# Substitutions in a nanobody against a TACK group aspartyl protease

The target, an aspartyl protease from the TACK group: MGHVYASVKFANPRDIEEGRREKMVEERALVDTGATFTTVPRSLAKKLALPIMGKVTVRTASGEEALDQSYAYTEASGKSTVAPMLVSDKMDKTLLGVFTLEALGLTVDISTGKLKEAEILLL

The starting nanobody, numbered sequentially along its chain: QLQLVESGGGLVQAGGSLRLSCTASGSVDSMGWFRQGPGKEREFVAYILVRSGTTYYADSVKGRFTISRDNAKNTLYLQMNSLKSEDTAVYYCAAFVGGDPPRLVWGKGTRVTVSS

Structure prediction before any mutation:
């Protein structure tokens, strides 16, 4: 299976609320349906002045790691939300995780390798 | 406009328990609890995804706090057990909402004081 990428725009939610949409940053994010949280490089979080809201412990191949947590306005495929994310000092690319996809109401279309609207399950 | 109504805060002794509630007036994508202690910035406590029910916790509360949601009542809960003095804070319900514009909506907060 090849990698799935999506164009994603991120911004500080305060900038969006105050009408400063020009501060959005577009990223080509790797879609990772095996990752819970979207993870962004520290450089992007700093560029957007995102708030740091404590740490979340994640399990990696090398053990548990505590990463800083933030949240951001996130826009993809015509959908947008404010979603939590992790900030990495080690990665230089953005991973788009399942939490963000579900918050946007999106899933991966396996046949096209692109994002599509997710089917809503009623309970 | 979306409104969040919190309740359940109060004074409790260390080691005790307290349950916070937050009712949302409309549809949300995910919800969570944040808190702000004296002289500190607001910090993450717990998240829940509305569609899947998946939960996440800050390290400082993992194993002691449980976030849950009653979808029929559109109500978020935070069960806080084994409370410590460092849990003293104003606790805010937050909702992450898609739409135009997408928003992070905050409740007014409910105060929790843990006494020794």
């Amino acid at each position: 299976m090849g990698h799935v990428y999506a164009s994603v725009k991120f911004a500080n939610p305060r900038d969006i609320e105050e009408g400063r949409r020009e501060k959005m940053v577009e990223e080509r994010a790797l879609v990772d349906t095996g990752a819970t949280f979207t993870t962004v490089p520290r450089s992007l979080a700093k560029k957007l002045a995102l708030p740091i809201m404590g740490k979340v412990t994640v399990r990696t191949a090398s053990g548990e790691e505590a990463l800083d947590q933030s949240y951001a306005y996130t826009e993809a495929s015509g959908k947008s939300t404010v979603a939590p994310m992790l900030v990495s000092d080690k990665m230089d690319k953005t991973l788009l995780g399942v939490f963000t996809l579900e918050a946007l109401g999106l899933t991966v279309d396996i046949s096209t390798g692109k994002l599509k609207e997710a089917e809503i399950l009623l309970l | 406009q979306l409104q969040l109504v919190e309740s359940g805060g109060g004074l409790v002794q260390a080691g005790g328990s307290l349950r916070l509630s937050c009712t949302a007036s409309g549809s949300v994508d995910s919800m969570g609890w944040f808190r702000q202690g004296p002289g500190k910035e607001r910090e993450f406590v717990a998240y829940i995804l509305v569609r899947s029910g998946t939960t996440y916790y800050a390290d400082s509360v993992k194993g002691r706090f449980t976030i849950s949601r009653d979808n029929a009542k559109n109500t978020l809960y935070l069960q806080m057990n084994s409370l410590k003095s460092e849990d003293t804070a104003v606790y805010y319900c937050a909702a992450f909402v898609g739409g135009d514009p997408p928003r992070l909506v905050w409740g007014k907060g409910t105060r929790v004081t843990v006494s020794s």

All structures and changes in binding described here are computed predictions, not measurements.

## Trial 1

Problem: How does Leu49Glu, in the binder's CDR2 loop, affect predicted binding?

Solution: Predicted binding is reduced. Leu49 rests against target Phe99 and Glu102, whereas the glutamate variant cannot be placed reliably. A negative charge is probably unwelcome beside an aromatic ring and another acid. The starting design remains the template, the best design so far, on which each trial builds.

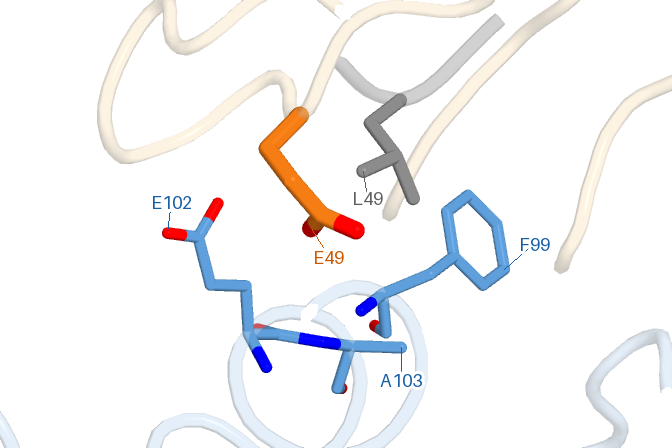
Leu49Glu, with the old side chain in gray, the new one in orange, and target Phe99, Glu102 and Ala103 in blue. The close-ups each come from a single predicted structure, whose polar contacts are dashed; the description keeps to bonds found in a majority of the models.

## Trial 2

Problem: What does Gly98Leu do in the binder's CDR3 loop?

Solution: It leaves predicted binding essentially unchanged. Glycine has no consistent target contact, and leucine only grazes target Ser80, so the added bulk seems to find little to grip. The template keeps Gly98.

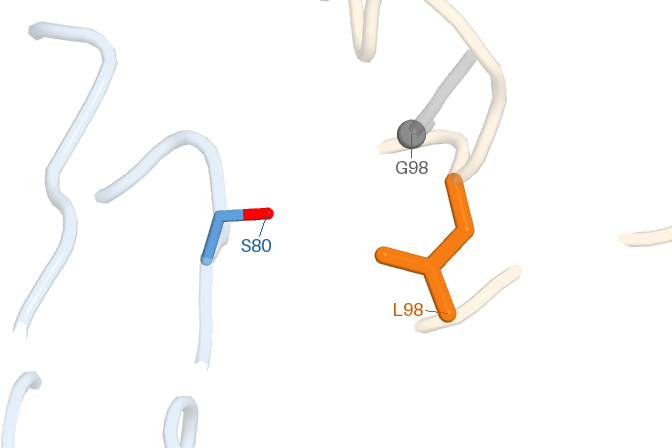
Gly98Leu near target Ser80, with the old binder superimposed on the new pose.

## Trial 3

Problem: How does Pro102Ser, further along CDR3, fare?

Solution: The calculation disfavors it. Binder Pro102 lies against target Tyr73 and Thr81, but serine yields no dependable model of the complex. A small polar residue may sacrifice both the ring's nonpolar surface and its restraint on the loop. Proline stays.

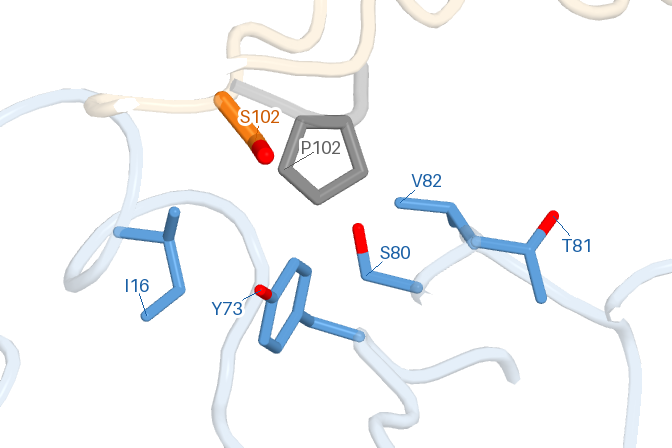
Pro102Ser among target Ile16, Tyr73, Thr81 and Val82.

## Trial 4

Problem: What follows from Phe96Lys, near the start of CDR3?

Solution: Predicted binding falls. Phe96 covers target Val82, Ala83 and Pro84, and with lysine the binder's placement becomes uncertain. This nonpolar stretch probably offers nothing to compensate for burying a charge. The template is unaltered.

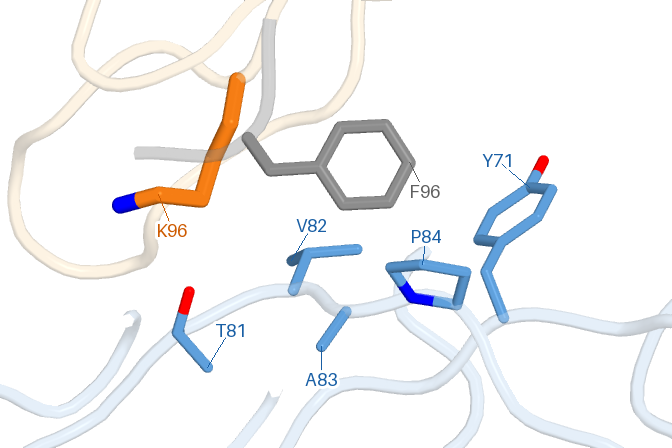
Phe96Lys beside target Tyr71, Val82, Ala83 and Pro84.

## Trial 5

Problem: How does the calculation treat Tyr56His, at the far edge of CDR2?

Solution: The substitution is disfavored and dropped. Binder Tyr56 touches target Thr36, while the histidine variant has no well-defined pose. The smaller, more polar ring may supply too little nonpolar surface.

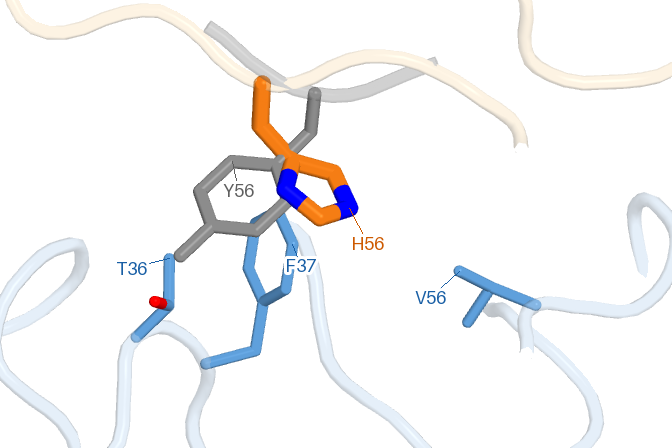
Tyr56His with target Thr36, Phe37 and Val56.

## Trial 6

Problem: What happens when Pro102Ile puts a branched, nonpolar side chain in CDR3?

Solution: Predicted binding is reduced, so proline remains. Its contacts with target Tyr73 and Thr81 give way to an uncertain pose, as they do with serine. Nonpolar character alone appears insufficient, which points to proline's shape or backbone constraint.

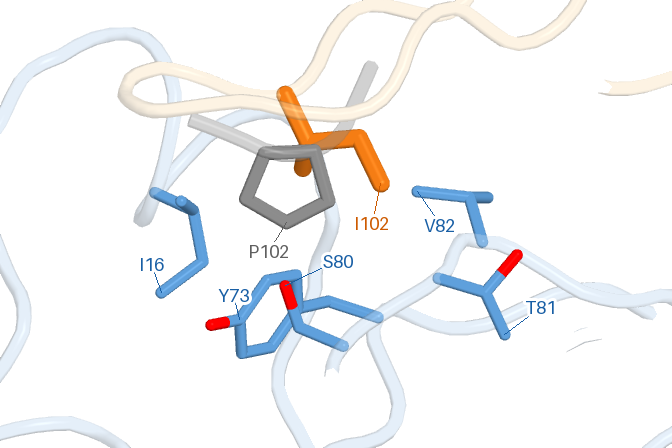
Pro102Ile among target Ile16, Tyr73, Thr81 and Val82.

## Trial 7

Problem: What is the effect of Pro101Leu, at the neighboring CDR3 proline?

Solution: Predicted binding is greatly improved, and this variant becomes the template. Pro101 has no consistent partner, but Leu101 reaches Glu17 on a target helix, plausibly lying along the nonpolar part of its side chain.

Contacts also appear elsewhere. Binder Phe44 forms a backbone-to-backbone hydrogen bond with target Lys55, binder Tyr47 hydrogen-bonds to target Gln69, and binder Phe96 meets target Met53. Replacing this proline may let the loop relax and the whole binder seat more closely.

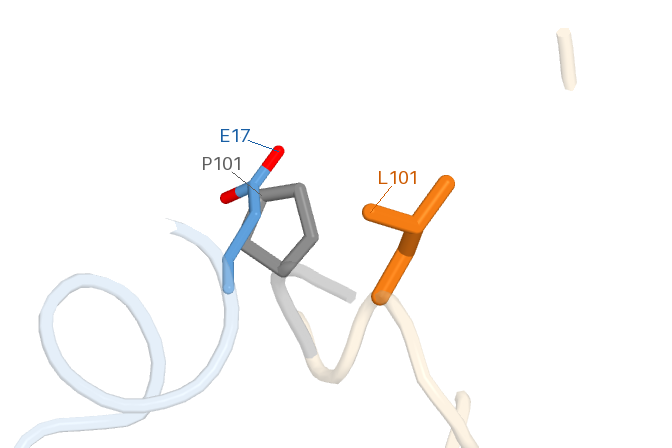
Pro101Leu near target Glu17, with the old binder superimposed on the new pose.

## Trial 8

Problem: Does Thr54His, in CDR2, alter predicted binding?

Solution: Not appreciably. Threonine only brushes target Glu102, whereas histidine leans against it and forms a hydrogen bond. That bond may do little more than replace bonds to water. The template keeps Thr54.

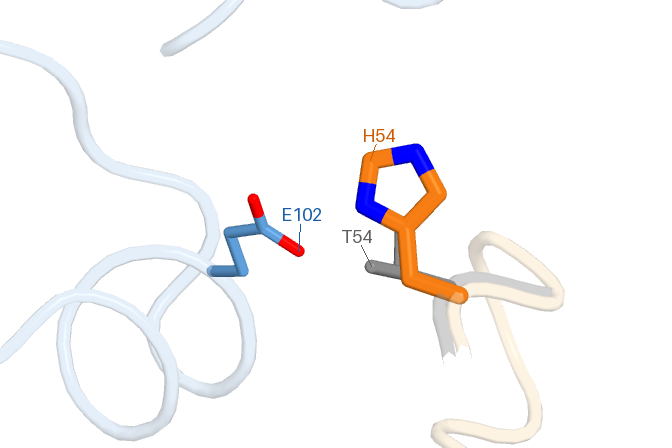
Thr54His beside target Glu102.

## Trial 9

Problem: How does Tyr56Leu, an aromatic-to-aliphatic exchange at the edge of CDR2, fare?

Solution: The calculation has no clear preference, and tyrosine stays. Binder Tyr56 contacts target Thr36 and Phe99; leucine instead meets target Phe37 and Val56 in a shifted pose.

Binder Ser30 gains target Phe99, and target Met53 gains a contact with binder Arg42 and a backbone hydrogen bond with binder Phe44. In exchange, binder Phe34 leaves target Gln69, and target Lys55 loses its contact with binder Glu41 and its backbone bond with binder Arg42. The gains and losses seem to cancel.

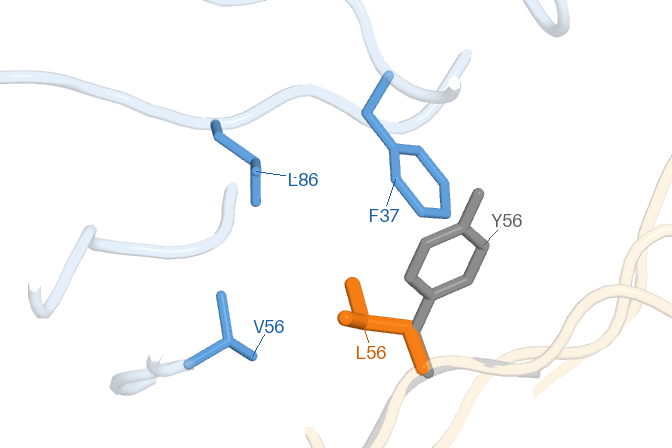
Tyr56Leu near target Phe37, Val56 and Leu86, with the old binder overlaid on the new pose.

## Trial 10

Problem: What comes of Pro102Tyr, which adds an aromatic ring to CDR3?

Solution: It is disfavored by the calculation. In the current template, binder Pro102 nestles among target Pro13, Ile16, Glu17 and Tyr73. Tyrosine trades Glu17 for target Val82, and the hydrogen bond from binder Tyr47 to target Gln69 disappears. The larger ring may disturb the fit beyond its own site, and it is not adopted.

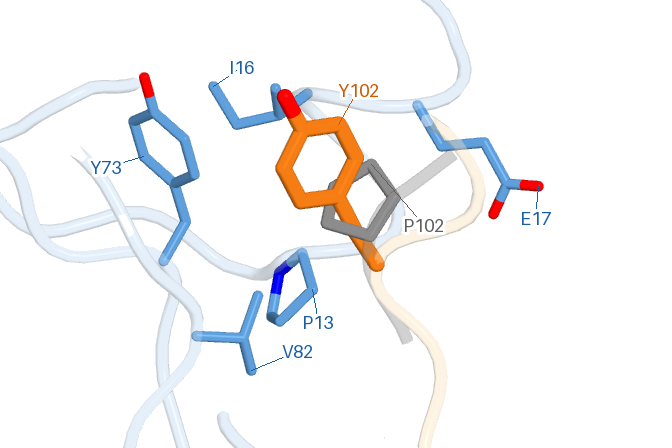
Pro102Tyr among target Pro13, Ile16, Glu17, Tyr73 and Val82.

## Trial 11

Problem: What does the charge reversal Asp29Lys do in CDR1?

Solution: It reduces predicted binding, so Asp29 stays. Aspartate skims target Thr81 and lysine skims target Ala103, which explains little.

Elsewhere, binder Ser30 gains target Phe99, while binder Ser52 and the Gly99 backbone hydrogen-bond to target Glu102 and Ser80, respectively. However, binder Phe34 loses target Gln69, and binder Glu41 and Arg42 lose their hold on target Lys55. These framework losses may outweigh the gains in the loops.

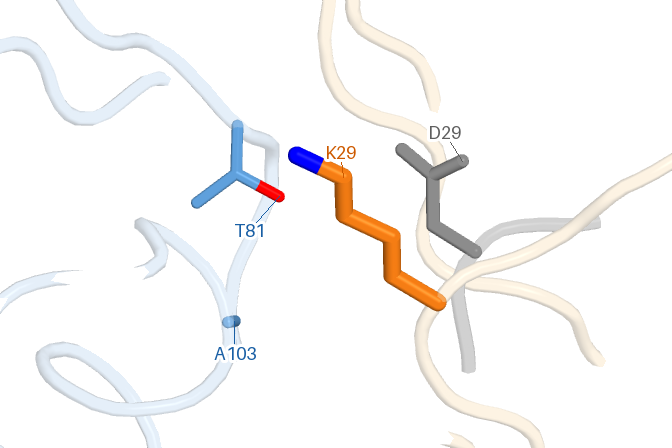
Asp29Lys with target Thr81 and Ala103.

## Trial 12

Problem: How does Pro102Val, a CDR3 exchange between residues of similar size, turn out?

Solution: Predicted binding drops sharply. Proline fits against target Pro13, Ile16, Glu17 and Tyr73, while valine leaves the complex without a trustworthy pose. With serine, isoleucine and tyrosine also disfavored, the likely requirement is the geometry of proline's ring. The template retains it.

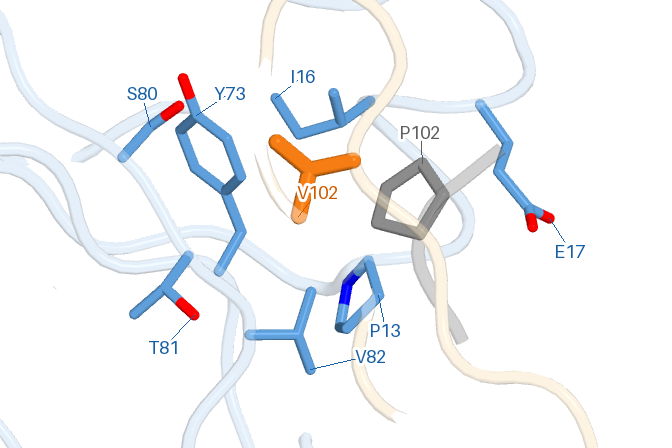
Pro102Val among target Pro13, Ile16, Glu17, Tyr73 and Thr81.

## Trial 13

Problem: What is the result of Phe96Met in CDR3?

Solution: Predicted binding holds about level. Methionine preserves the contacts with target Met53, Val82 and Pro84 and exchanges target Tyr71 for Ala83, although binder Tyr47 loses its hydrogen bond to target Gln69. Set beside the lysine trial, this suggests that nonpolar bulk matters more here than aromaticity. Phe96 is kept.

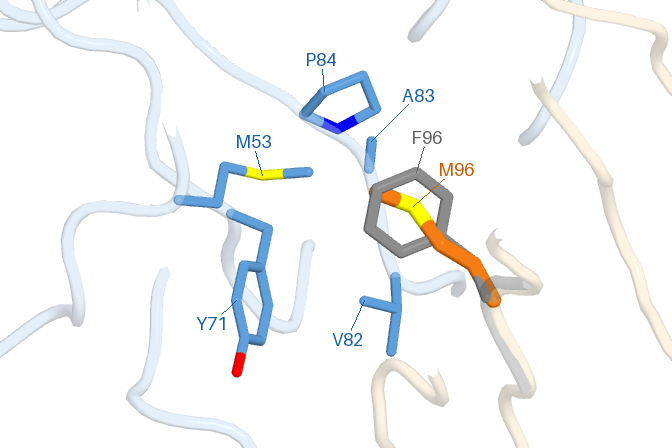
Phe96Met beside target Met53, Tyr71, Val82, Ala83 and Pro84.

## Trial 14

Problem: How does Asp100Pro, in the middle of CDR3, affect the prediction?

Solution: Predicted binding is about the same, and the template stands. Both residues make only glancing contact with target Glu17, so this position seems to contribute little directly.

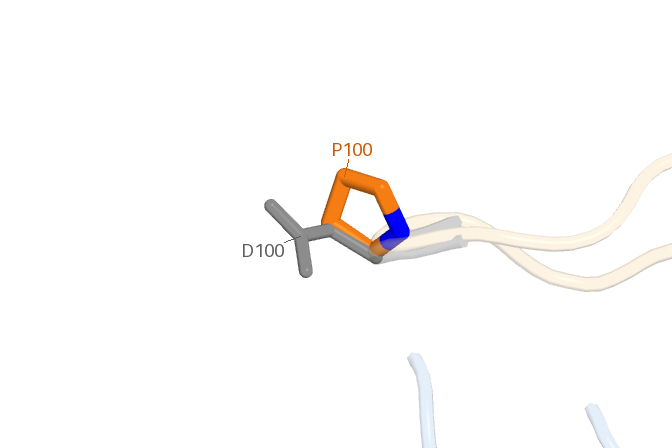
Asp100Pro, with no target residue close enough to be drawn.

## Trial 15

Problem: What happens with Tyr56Gln, which places an amide at the edge of CDR2?

Solution: The calculation disfavors it, and Tyr56 stays. Contact moves from target Thr36 and Phe99 to target Phe37 and Val56, and the pose shifts with the same gains and losses elsewhere as for leucine. The contacts alone therefore do not explain the different outcomes. Polar glutamine probably suits these nonpolar partners less well than leucine does.

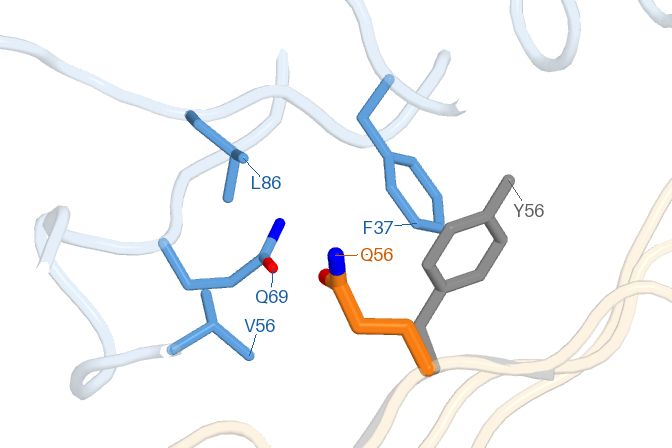
Tyr56Gln near target Phe37, Val56, Gln69 and Leu86, with the old binder overlaid on the new pose.

## Trial 16

Problem: What does Gly98Leu do now that CDR3 carries Leu101?

Solution: Predicted binding is greatly reduced. Gly98 now lightly touches target Val82, and the leucine variant cannot be positioned with confidence. The same substitution is neutral in the starting design, so the loop carrying Leu101 may leave no room for a large side chain, or may need glycine's flexibility. Glycine is retained.

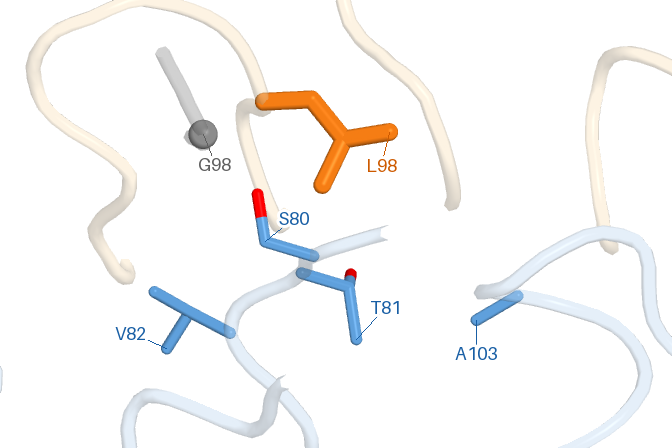
Gly98Leu beside target Ser80, Thr81, Val82 and Ala103.

## Trial 17

Problem: How does Leu49Ile, an exchange of isomers in CDR2, fare?

Solution: It is favored by the calculation and enters the template. Both side chains sit against Phe99, Glu102 and Ala103 of a target helix, so no new partner accounts for the gain. Branching closer to the backbone may fit this surface better or steady the binder locally.

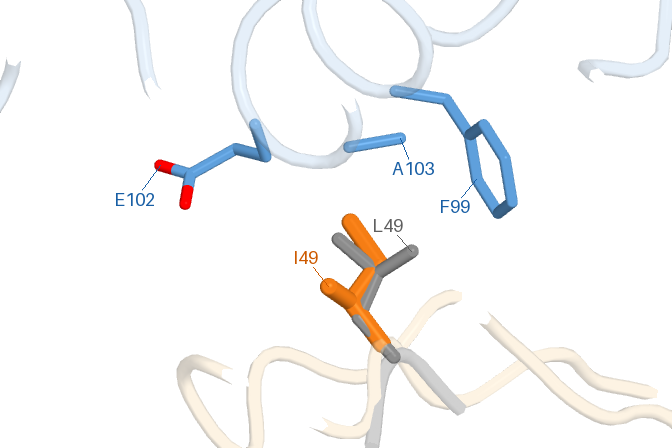
Leu49Ile against target Phe99, Glu102 and Ala103.

## Trial 18

Problem: What follows from Tyr47Arg, where the framework meets CDR2?

Solution: The calculation strongly disfavors it. Tyr47 lies against target Phe37, Pro84 and Phe99 and hydrogen-bonds to target Gln69; the arginine variant has no reliable placement. Arginine can donate hydrogen bonds, but its flexible, charged side chain is probably a poor substitute for a ring among these nonpolar residues. The template keeps Tyr47.

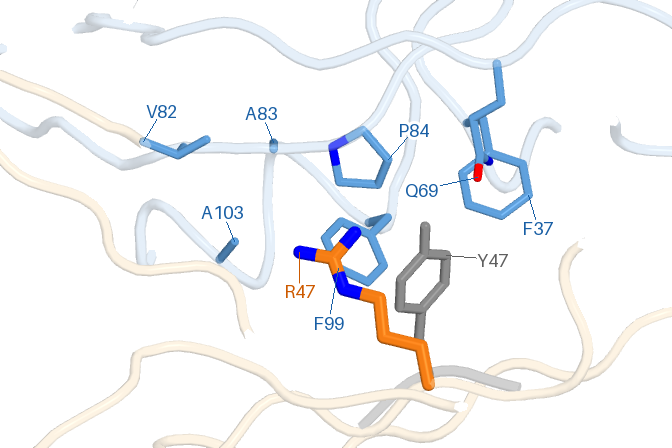
Tyr47Arg near target Phe37, Gln69, Pro84 and Phe99, with the variant superimposed on the earlier design's pose.

## What this target wants from a binder

The best design overall is Leu49Ile+Pro101Leu, with a confidently modelled interface and predicted binding greatly improved over the start.

Its sequence: QLQLVESGGGLVQAGGSLRLSCTASGSVDSMGWFRQGPGKEREFVAYIIVRSGTTYYADSVKGRFTISRDNAKNTLYLQMNSLKSEDTAVYYCAAFVGGDLPRLVWGKGTRVTVSS

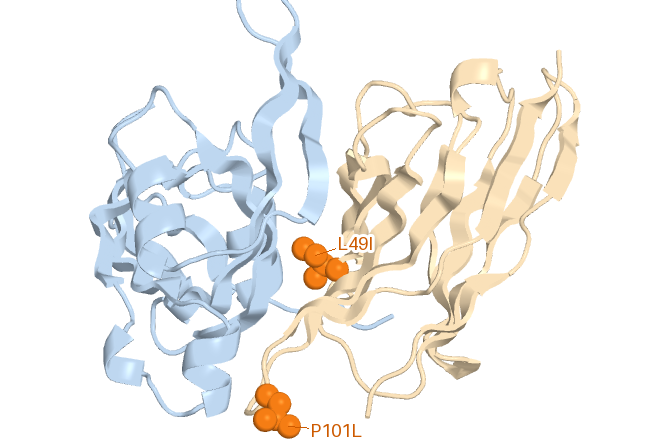
The whole final complex, with the target in pale blue, the binder in pale orange and the Leu49Ile+Pro101Leu side chains as orange spheres.

The predictions favor a largely nonpolar binding face supported by hydrogen bonds. Binder Tyr47 supplies both, with its ring among target Phe37, Pro84 and Phe99 and a bond to target Gln69. Binder position 49 prefers isoleucine against the target helix bearing Phe99. Binder position 96 suits phenylalanine or methionine over target Met53, Val82 and Pro84, and binder position 56 suits tyrosine or, with a shifted pose, leucine.

In CDR3, the calculation favors leucine at 101 against target Glu17, proline at 102 between that helix and target Tyr73, and glycine at 98 once Leu101 is present. The final model also has binder Phe34, Leu104 and Trp106 around target Met53, and backbone bonds from binder Arg42 and Phe44 to target Lys55, although these binder positions are untested.

The predictions argue against the charged residues tried at binder positions 47, 49 and 96, histidine or glutamine at 56, lysine at 29, and every tested replacement of Pro102. An added hydrogen bond need not improve predicted binding, and a substitution tolerated in one template can be strongly disfavored in the next.